# Side-chain changes in a minibinder for a phage-related tail protein

The target, a bacterial phage-related tail protein, has the sequence: MIYRTKDGDVLDQVCAKHYGDAPYSVEEVLAANPGLAAHGPVLSSGILIELPAVEETAQEKPTIRLWD

The starting minibinder has the sequence: SPSLEIWFQLTVLRNGRERVVLMYDPKRDRFYQGGKRLEILRMRVREGNTYYTVEVSREEFLRQVERAEREGKVIKRVDGLEVILERKATYRQ

Predicted complex (target, then binder):
Amino acid sequence: MIYRTKDGDVLDQVCAKHYGDAPYSVEEVLAANPGLAAHGPVLSSGILIELPAVEETAQEKPTIRLWD
Amino acid sequence: SPSLEIWFQLTVLRNGRERVVLMYDPKRDRFYQGGKRLEILRMRVREGNTYYTVEVSREEFLRQVERAEREGKVIKRVDGLEVILERKATYRQ
């Protein structure tokens, strides 16, 4: 699905509204939209964002701590 | 008039591929990873039929933000990941 941004949109809020309770990953959305992260934390209007379908089942591996 | 926006971008790479991109807006104290403010930054990574979580506490992340502000960039390698935290700036209308 393609979403066109409004001025002031925040990607995580756009994703939360679109996916609801589905187990989405912001990383997958960013991977589907090269260069989206460079727009900064608050988006301008008129950006086209691909919102990919999510898959529900996957095996969980141990958590990695980036810094202690 | 346009304003200068400063933020911090956390990038986690595995095998040269970006697996996590998290943005921190210090002016608004917001993380762009889901809809709520977190004490622990947790980012899920899907790799085929598996997933794992990468995390850092808010306190430790903010300590690294202070380093990135002074030095422009902080780099760490952990468990096969390359972790890059960068200061970014842009002008917004």

All structures and binding effects described here are computational predictions, and none was measured in an experiment.

## Step 1: M43Q

Binder M43, on strand 4, grazes target E27, and the change gives it a polar amide. This is predicted to be damaging, so the starting design remains the incumbent. The variant has no reliable docking pose. Methionine's flexible nonpolar chain may suit the site, although so light a contact explains little.

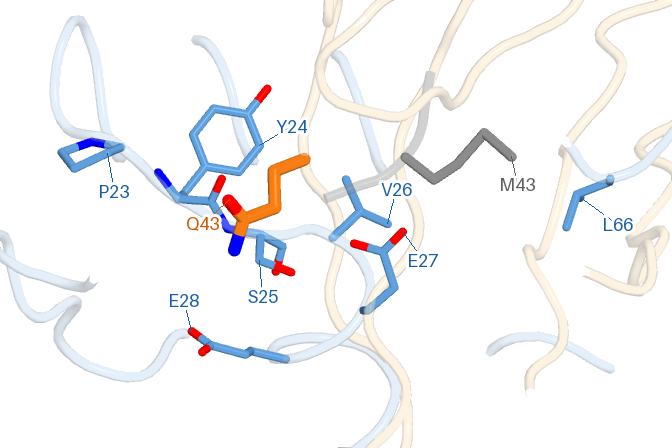
M43Q is overlaid on the earlier pose near target Y24, E27 and E28, with the old side chain gray, the new one orange and target residues blue. Only one of the repeated predictions is pictured each time, with dashes for its possible hydrogen bonds; the text counts only contacts that most of the models share.

## Step 2: L85E

On binder strand 7, L85 brushes target W67. Glutamate in its place is predicted to be damaging and is not kept. No dependable pose emerges, perhaps because a carboxylate is costly to shield from water beside an indole ring.

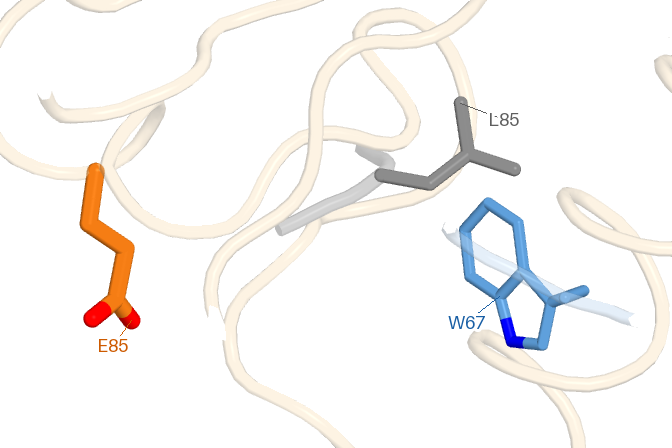
L85E is overlaid on the earlier pose beside target W67.

## Step 3: D79E

Binder D79 lies in a loop and rests against target I64. The change keeps its charge and adds a methylene group. The predicted effect is damaging, and the incumbent stands. With the complex now uncertain, one can only suggest that the shorter side chain fits better or helps shape the loop.

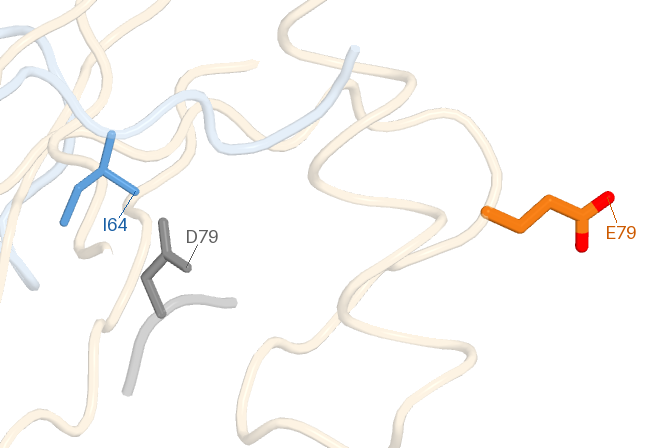
D79E is overlaid on the earlier pose beside target I64.

## Step 4: V20I

V20, on binder strand 2, has no persistent contact with the target. Enlarging it to isoleucine is predicted to be damaging, so valine stays. The variant cannot be placed with confidence, a result the contacts do not account for.

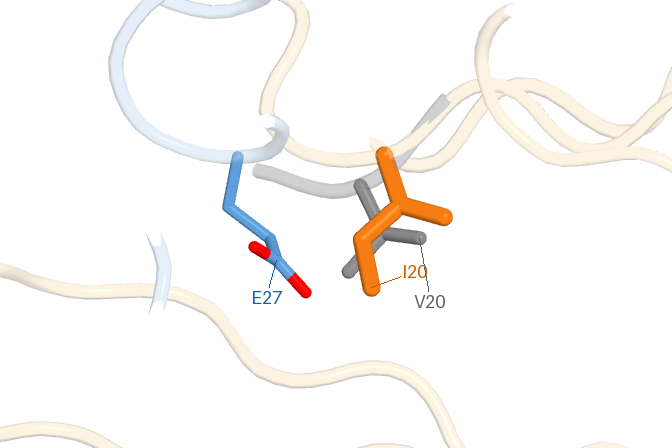
V20I is shown near target E27.

## Step 5: R46E

From strand 4, binder R46 packs against target E28 and E55 and hydrogen-bonds to the backbone of the latter. Reversing its charge is predicted to be damaging and is dropped. The binding mode becomes uncertain, plausibly because the new carboxylate is repelled by the target's glutamates.

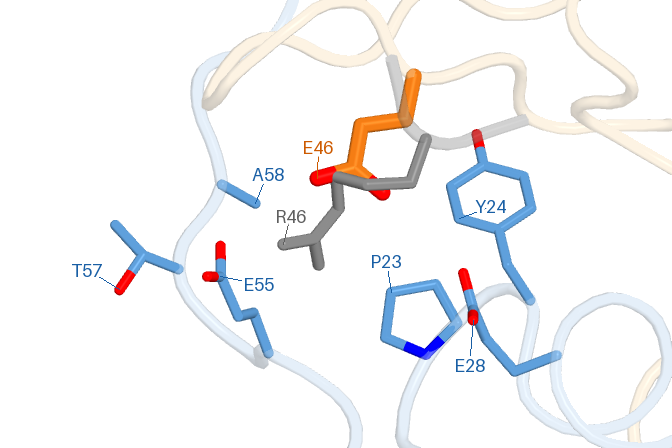
R46E is shown with target Y24, E28, E55 and A58.

## Step 6: L10Q and V20A

Binder L10, on strand 1, packs against target W67, while binder V20 has no regular partner on the target. Together the changes are predicted to be damaging, and neither is retained. No convincing pose results. Glutamine may be a poorer neighbor for tryptophan, or alanine may weaken the binder's sheet, and the step cannot separate the two.

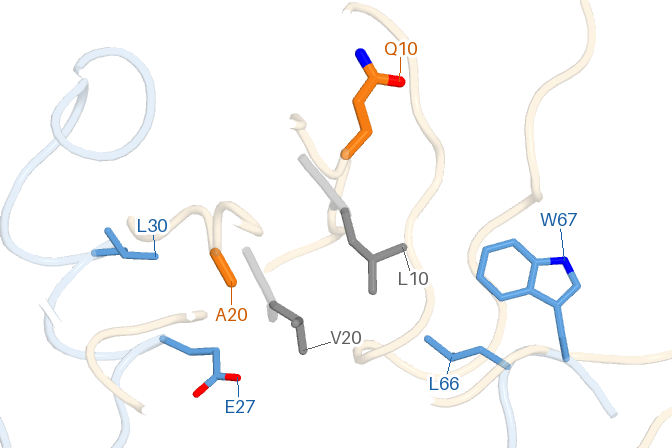
L10Q and V20A are overlaid on the earlier pose with target E27, L30, L66 and W67.

## Step 7: V12E and Q33H

Binder V12, on strand 1, just reaches target L66, and binder loop residue Q33 skims target D12, V26 and E27. The pair is predicted to be damaging, leaving the incumbent in place. The docking is unresolved. A charge beside leucine is a possible cause, but the histidine could also contribute.

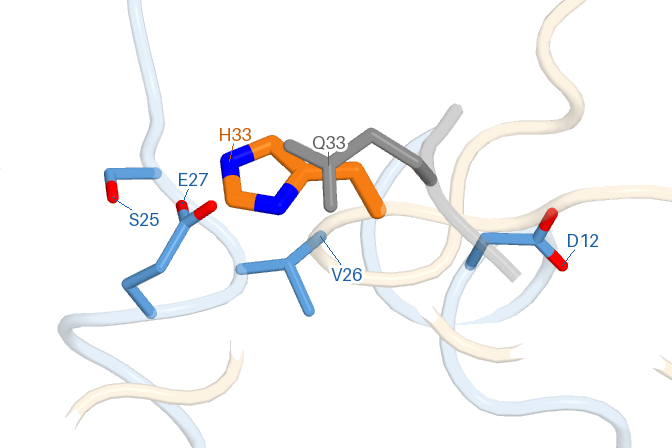
Q33H is overlaid on the earlier pose near target D12, V26 and E27.

## Step 8: R46Q

Binder R46, which lies against target E28 and E55, now becomes a shorter, neutral glutamine. This change is predicted to be strongly advantageous, and the variant becomes the incumbent.

Q46 only grazes target E28 and A58, and the hydrogen bond to target E55 is gone. Elsewhere, binder V20 gains packing on target L30 and A37, and binder V21 on target E27. Binder V78 leaves target L66, and binder V83 leaves target W67. The benefit may come from this reseating of the binder, since the local contacts do not explain it. Unlike glutamate, glutamine also brings no negative charge to this acidic patch.

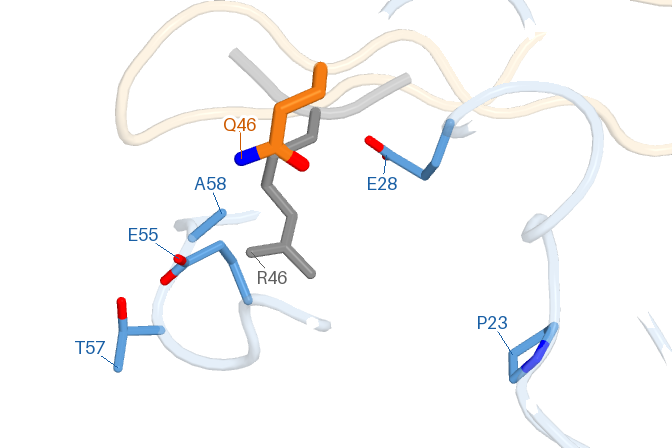
R46Q is shown with target E28, E55 and A58.

## Step 9: V83G

Binder V83, on strand 7, packs against target L66. Removing its side chain is predicted to be severely damaging, and the R46Q design remains the incumbent. The variant finds no trustworthy pose. Glycine probably leaves a gap beside the leucine and may loosen the strand.

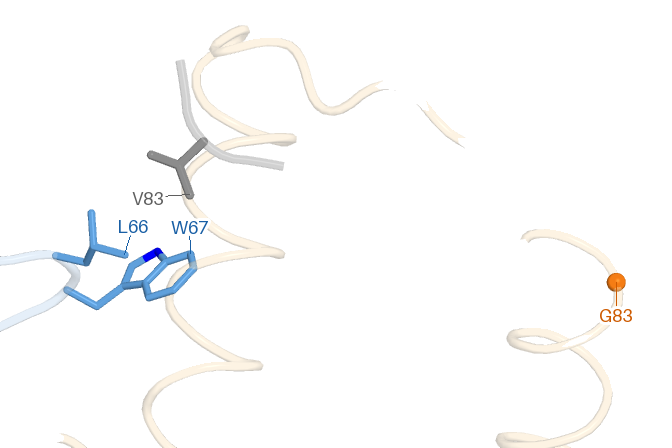
V83G is overlaid on the earlier pose with target L66 and W67.

## Step 10: E55R and E60Q

Binder E55, on strand 5, packs against target T63 and R65, forms a salt bridge with that arginine, and shares backbone hydrogen bonds with target I64 and L66. Binder E60, on helix 1, lies against target W67. The prediction for the pair is severely damaging, so both glutamates stay. The complex is poorly defined. Turning a salt bridge into facing positive charges is a likely cause, though neither change is tested alone.

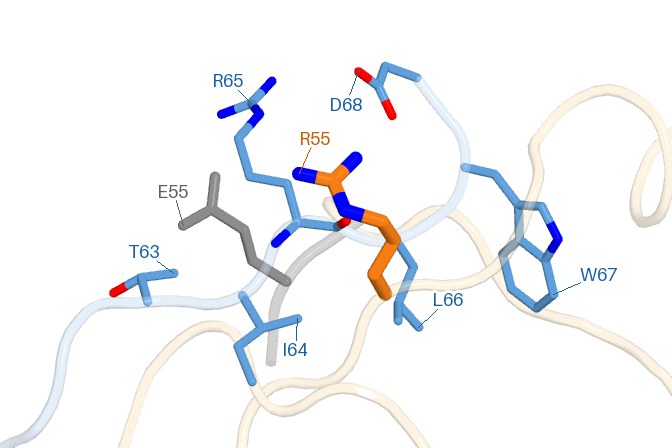
E55R is overlaid on the earlier pose along target T63, I64, R65 and L66.

## Step 11: Q9E

Q9, on binder strand 1, makes slight contact with target A37. Exchanging its amide for a carboxylate is predicted to be highly damaging and is not adopted. E9 has no lasting target contact. Binder V21, M23 and V74 also lose their packing on target E27, G40 and W67, respectively. The new charge may shift how the binder sits, but the contacts do not show why.

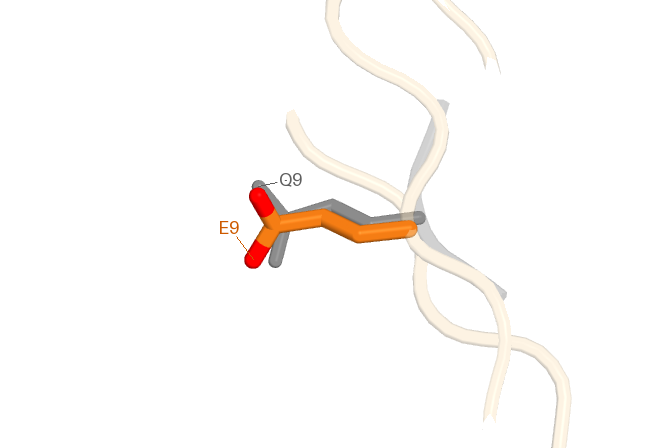
Q9E is shown with the old binder overlaid on the new pose and no target residue close enough to draw.

## Step 12: Q9I and M43I

Binder Q9 brushes target A37, and in the incumbent binder M43 packs against target E27. Isoleucine at both sites is predicted to be very damaging, and the incumbent holds. No credible pose is found. A branched side chain may fit poorly where a flexible one sat, at either position or both.

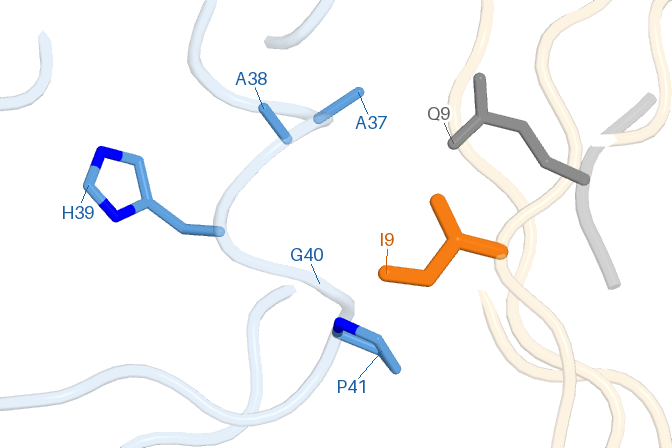
Q9I is overlaid on the earlier pose near target A37, A38, G40 and P41.

## Step 13: Q46H and V78A

Binder Q46 lightly touches target E28 and A58, while binder V78, on strand 6, packs against target I64. These changes are predicted to be severely damaging and are discarded. The binder's placement becomes doubtful. Alanine would cover less of the isoleucine, and histidine is stiffer than glutamine, so either could be responsible.

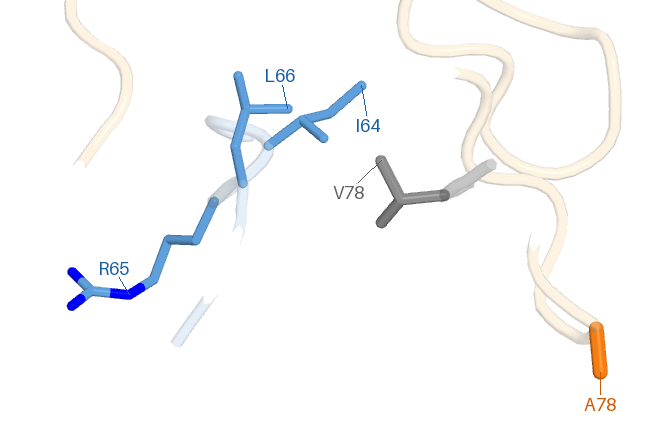
V78A is overlaid on the earlier pose with target I64, R65 and L66.

## Step 14: R44F and E60W

Binder R44, on strand 4, packs against target Y24 and hydrogen-bonds through its backbone to target E27. Binder E60 rests on target W67. Introducing both aromatic rings is predicted to be highly damaging, and neither is carried forward. There is no reliable pose to inspect. Crowding near target W67 and loss of positive charge near target E27 are both possible explanations.

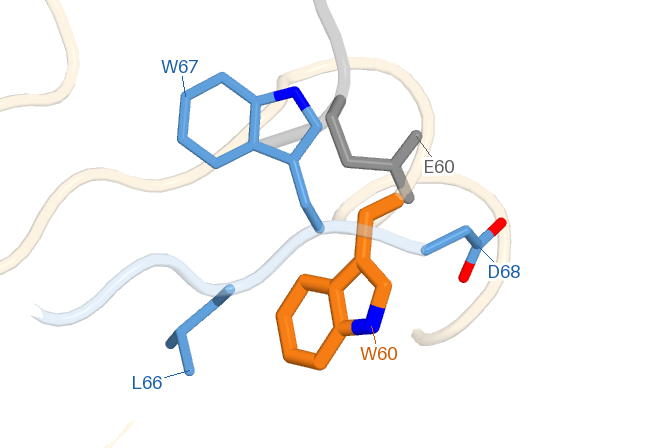
E60W is shown with target L66, W67 and D68.

## Step 15: R44Y

Here binder R44, the neighbor of target Y24 and E27, changes alone to tyrosine. The predicted result is strongly damaging, so arginine stays. Y44 keeps the backbone hydrogen bond and packs against target Y24, E27 and E28, while binder V21 loses target E27. The wider packing evidently does not compensate. Arginine's charge may matter near these glutamates, which would also fit the result with phenylalanine.

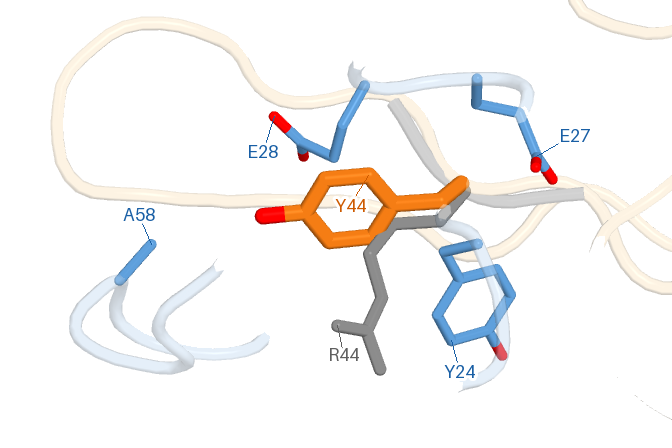
R44Y is shown with target Y24, E27 and E28.

## Step 16: M43E

Binder M43, packed against target E27, becomes glutamate. This is predicted to be severely damaging, and the incumbent is unchanged. The pose is indeterminate. Like charges may repel, but neutral glutamine was also unfavorable in step 1, so methionine's shape and nonpolar character probably count as well.

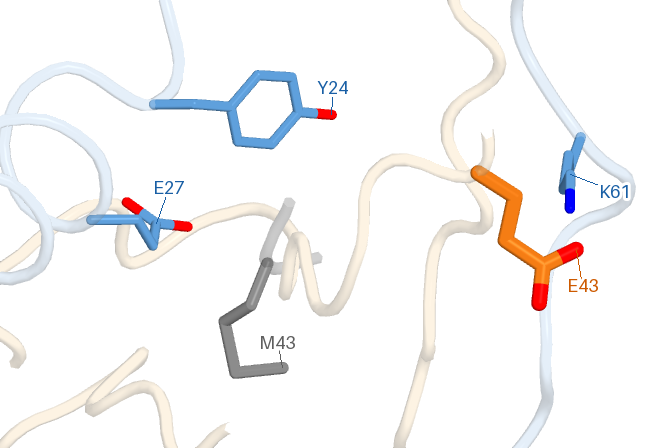
M43E is overlaid on the earlier pose with target Y24, E27 and K61.

## Step 17: Q46R and L81I

Binder Q46 grazes target E28 and A58, and binder L81, on strand 7, packs against target I64. The combination is predicted to be advantageous and becomes the incumbent.

The restored R46 packs against target E28, forms a salt bridge with it, and regains the hydrogen bond to the backbone of target E55. I81 still packs against target I64. The salt bridge is absent from the starting design, so isoleucine, which favors strands, may help seat the binder in a way that suits arginine. Because I81 is never tried with Q46, the gain over the previous incumbent cannot be assigned to either change.

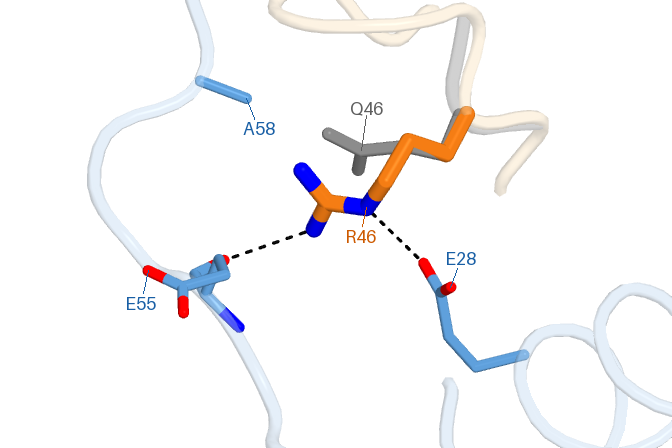
Q46R is shown with target E28, E55 and A58.

## What the target asks of a binder

The best design is that of step 17: SPSLEIWFQLTVLRNGRERVVLMYDPKRDRFYQGGKRLEILRMRVREGNTYYTVEVSREEFLRQVERAEREGKVIKRVDGIEVILERKATYRQ

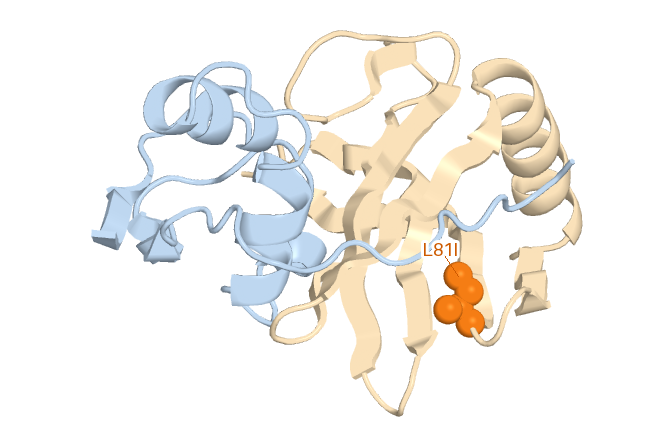
The whole final complex shows the target in pale blue, the binder in pale orange and the side chain that differs from the start as orange spheres.

This design has a confidently modelled interface and is predicted to be greatly advantageous relative to the start. With position 46 back to arginine, the only difference is L81I, so that comparison isolates a small change of shape beside target I64.

The predictions favor a binder that pairs a strand with the target's C-terminal segment. Binder N49, Y51, T53 and E55 make backbone hydrogen bonds along target Q59 to L66, and the acidic side chain at binder 55 meets target R65. Nonpolar side chains surround this pairing: binder Y52, V78 and I81 on target I64, binder V54, V56 and V83 on target L66, and binder L10 and V74 on target W67. Binder D79 adds packing on target I64, as do binder E60, Q64 and K76 on target W67.

On the rest of the target, binder V20 and M23 cover L30 and A37, and binder W7 and Y32 bring aromatic rings to P41. The acidic surface is met by arginines, with binder R46, R30 and R92 bridging to target E28, D12 and D7, respectively. The predictions also favor arginine at binder 44, methionine at 43 and glutamine at 9. Position 46 can take glutamine with L81 or arginine with I81.

They disfavor glutamate at binder 9, 43, 46, 79 and 85, glycine at 83, tyrosine at 44 and isoleucine at 20. In these models even a conservative change can have a large effect, and additional contacts alone do not make a better design.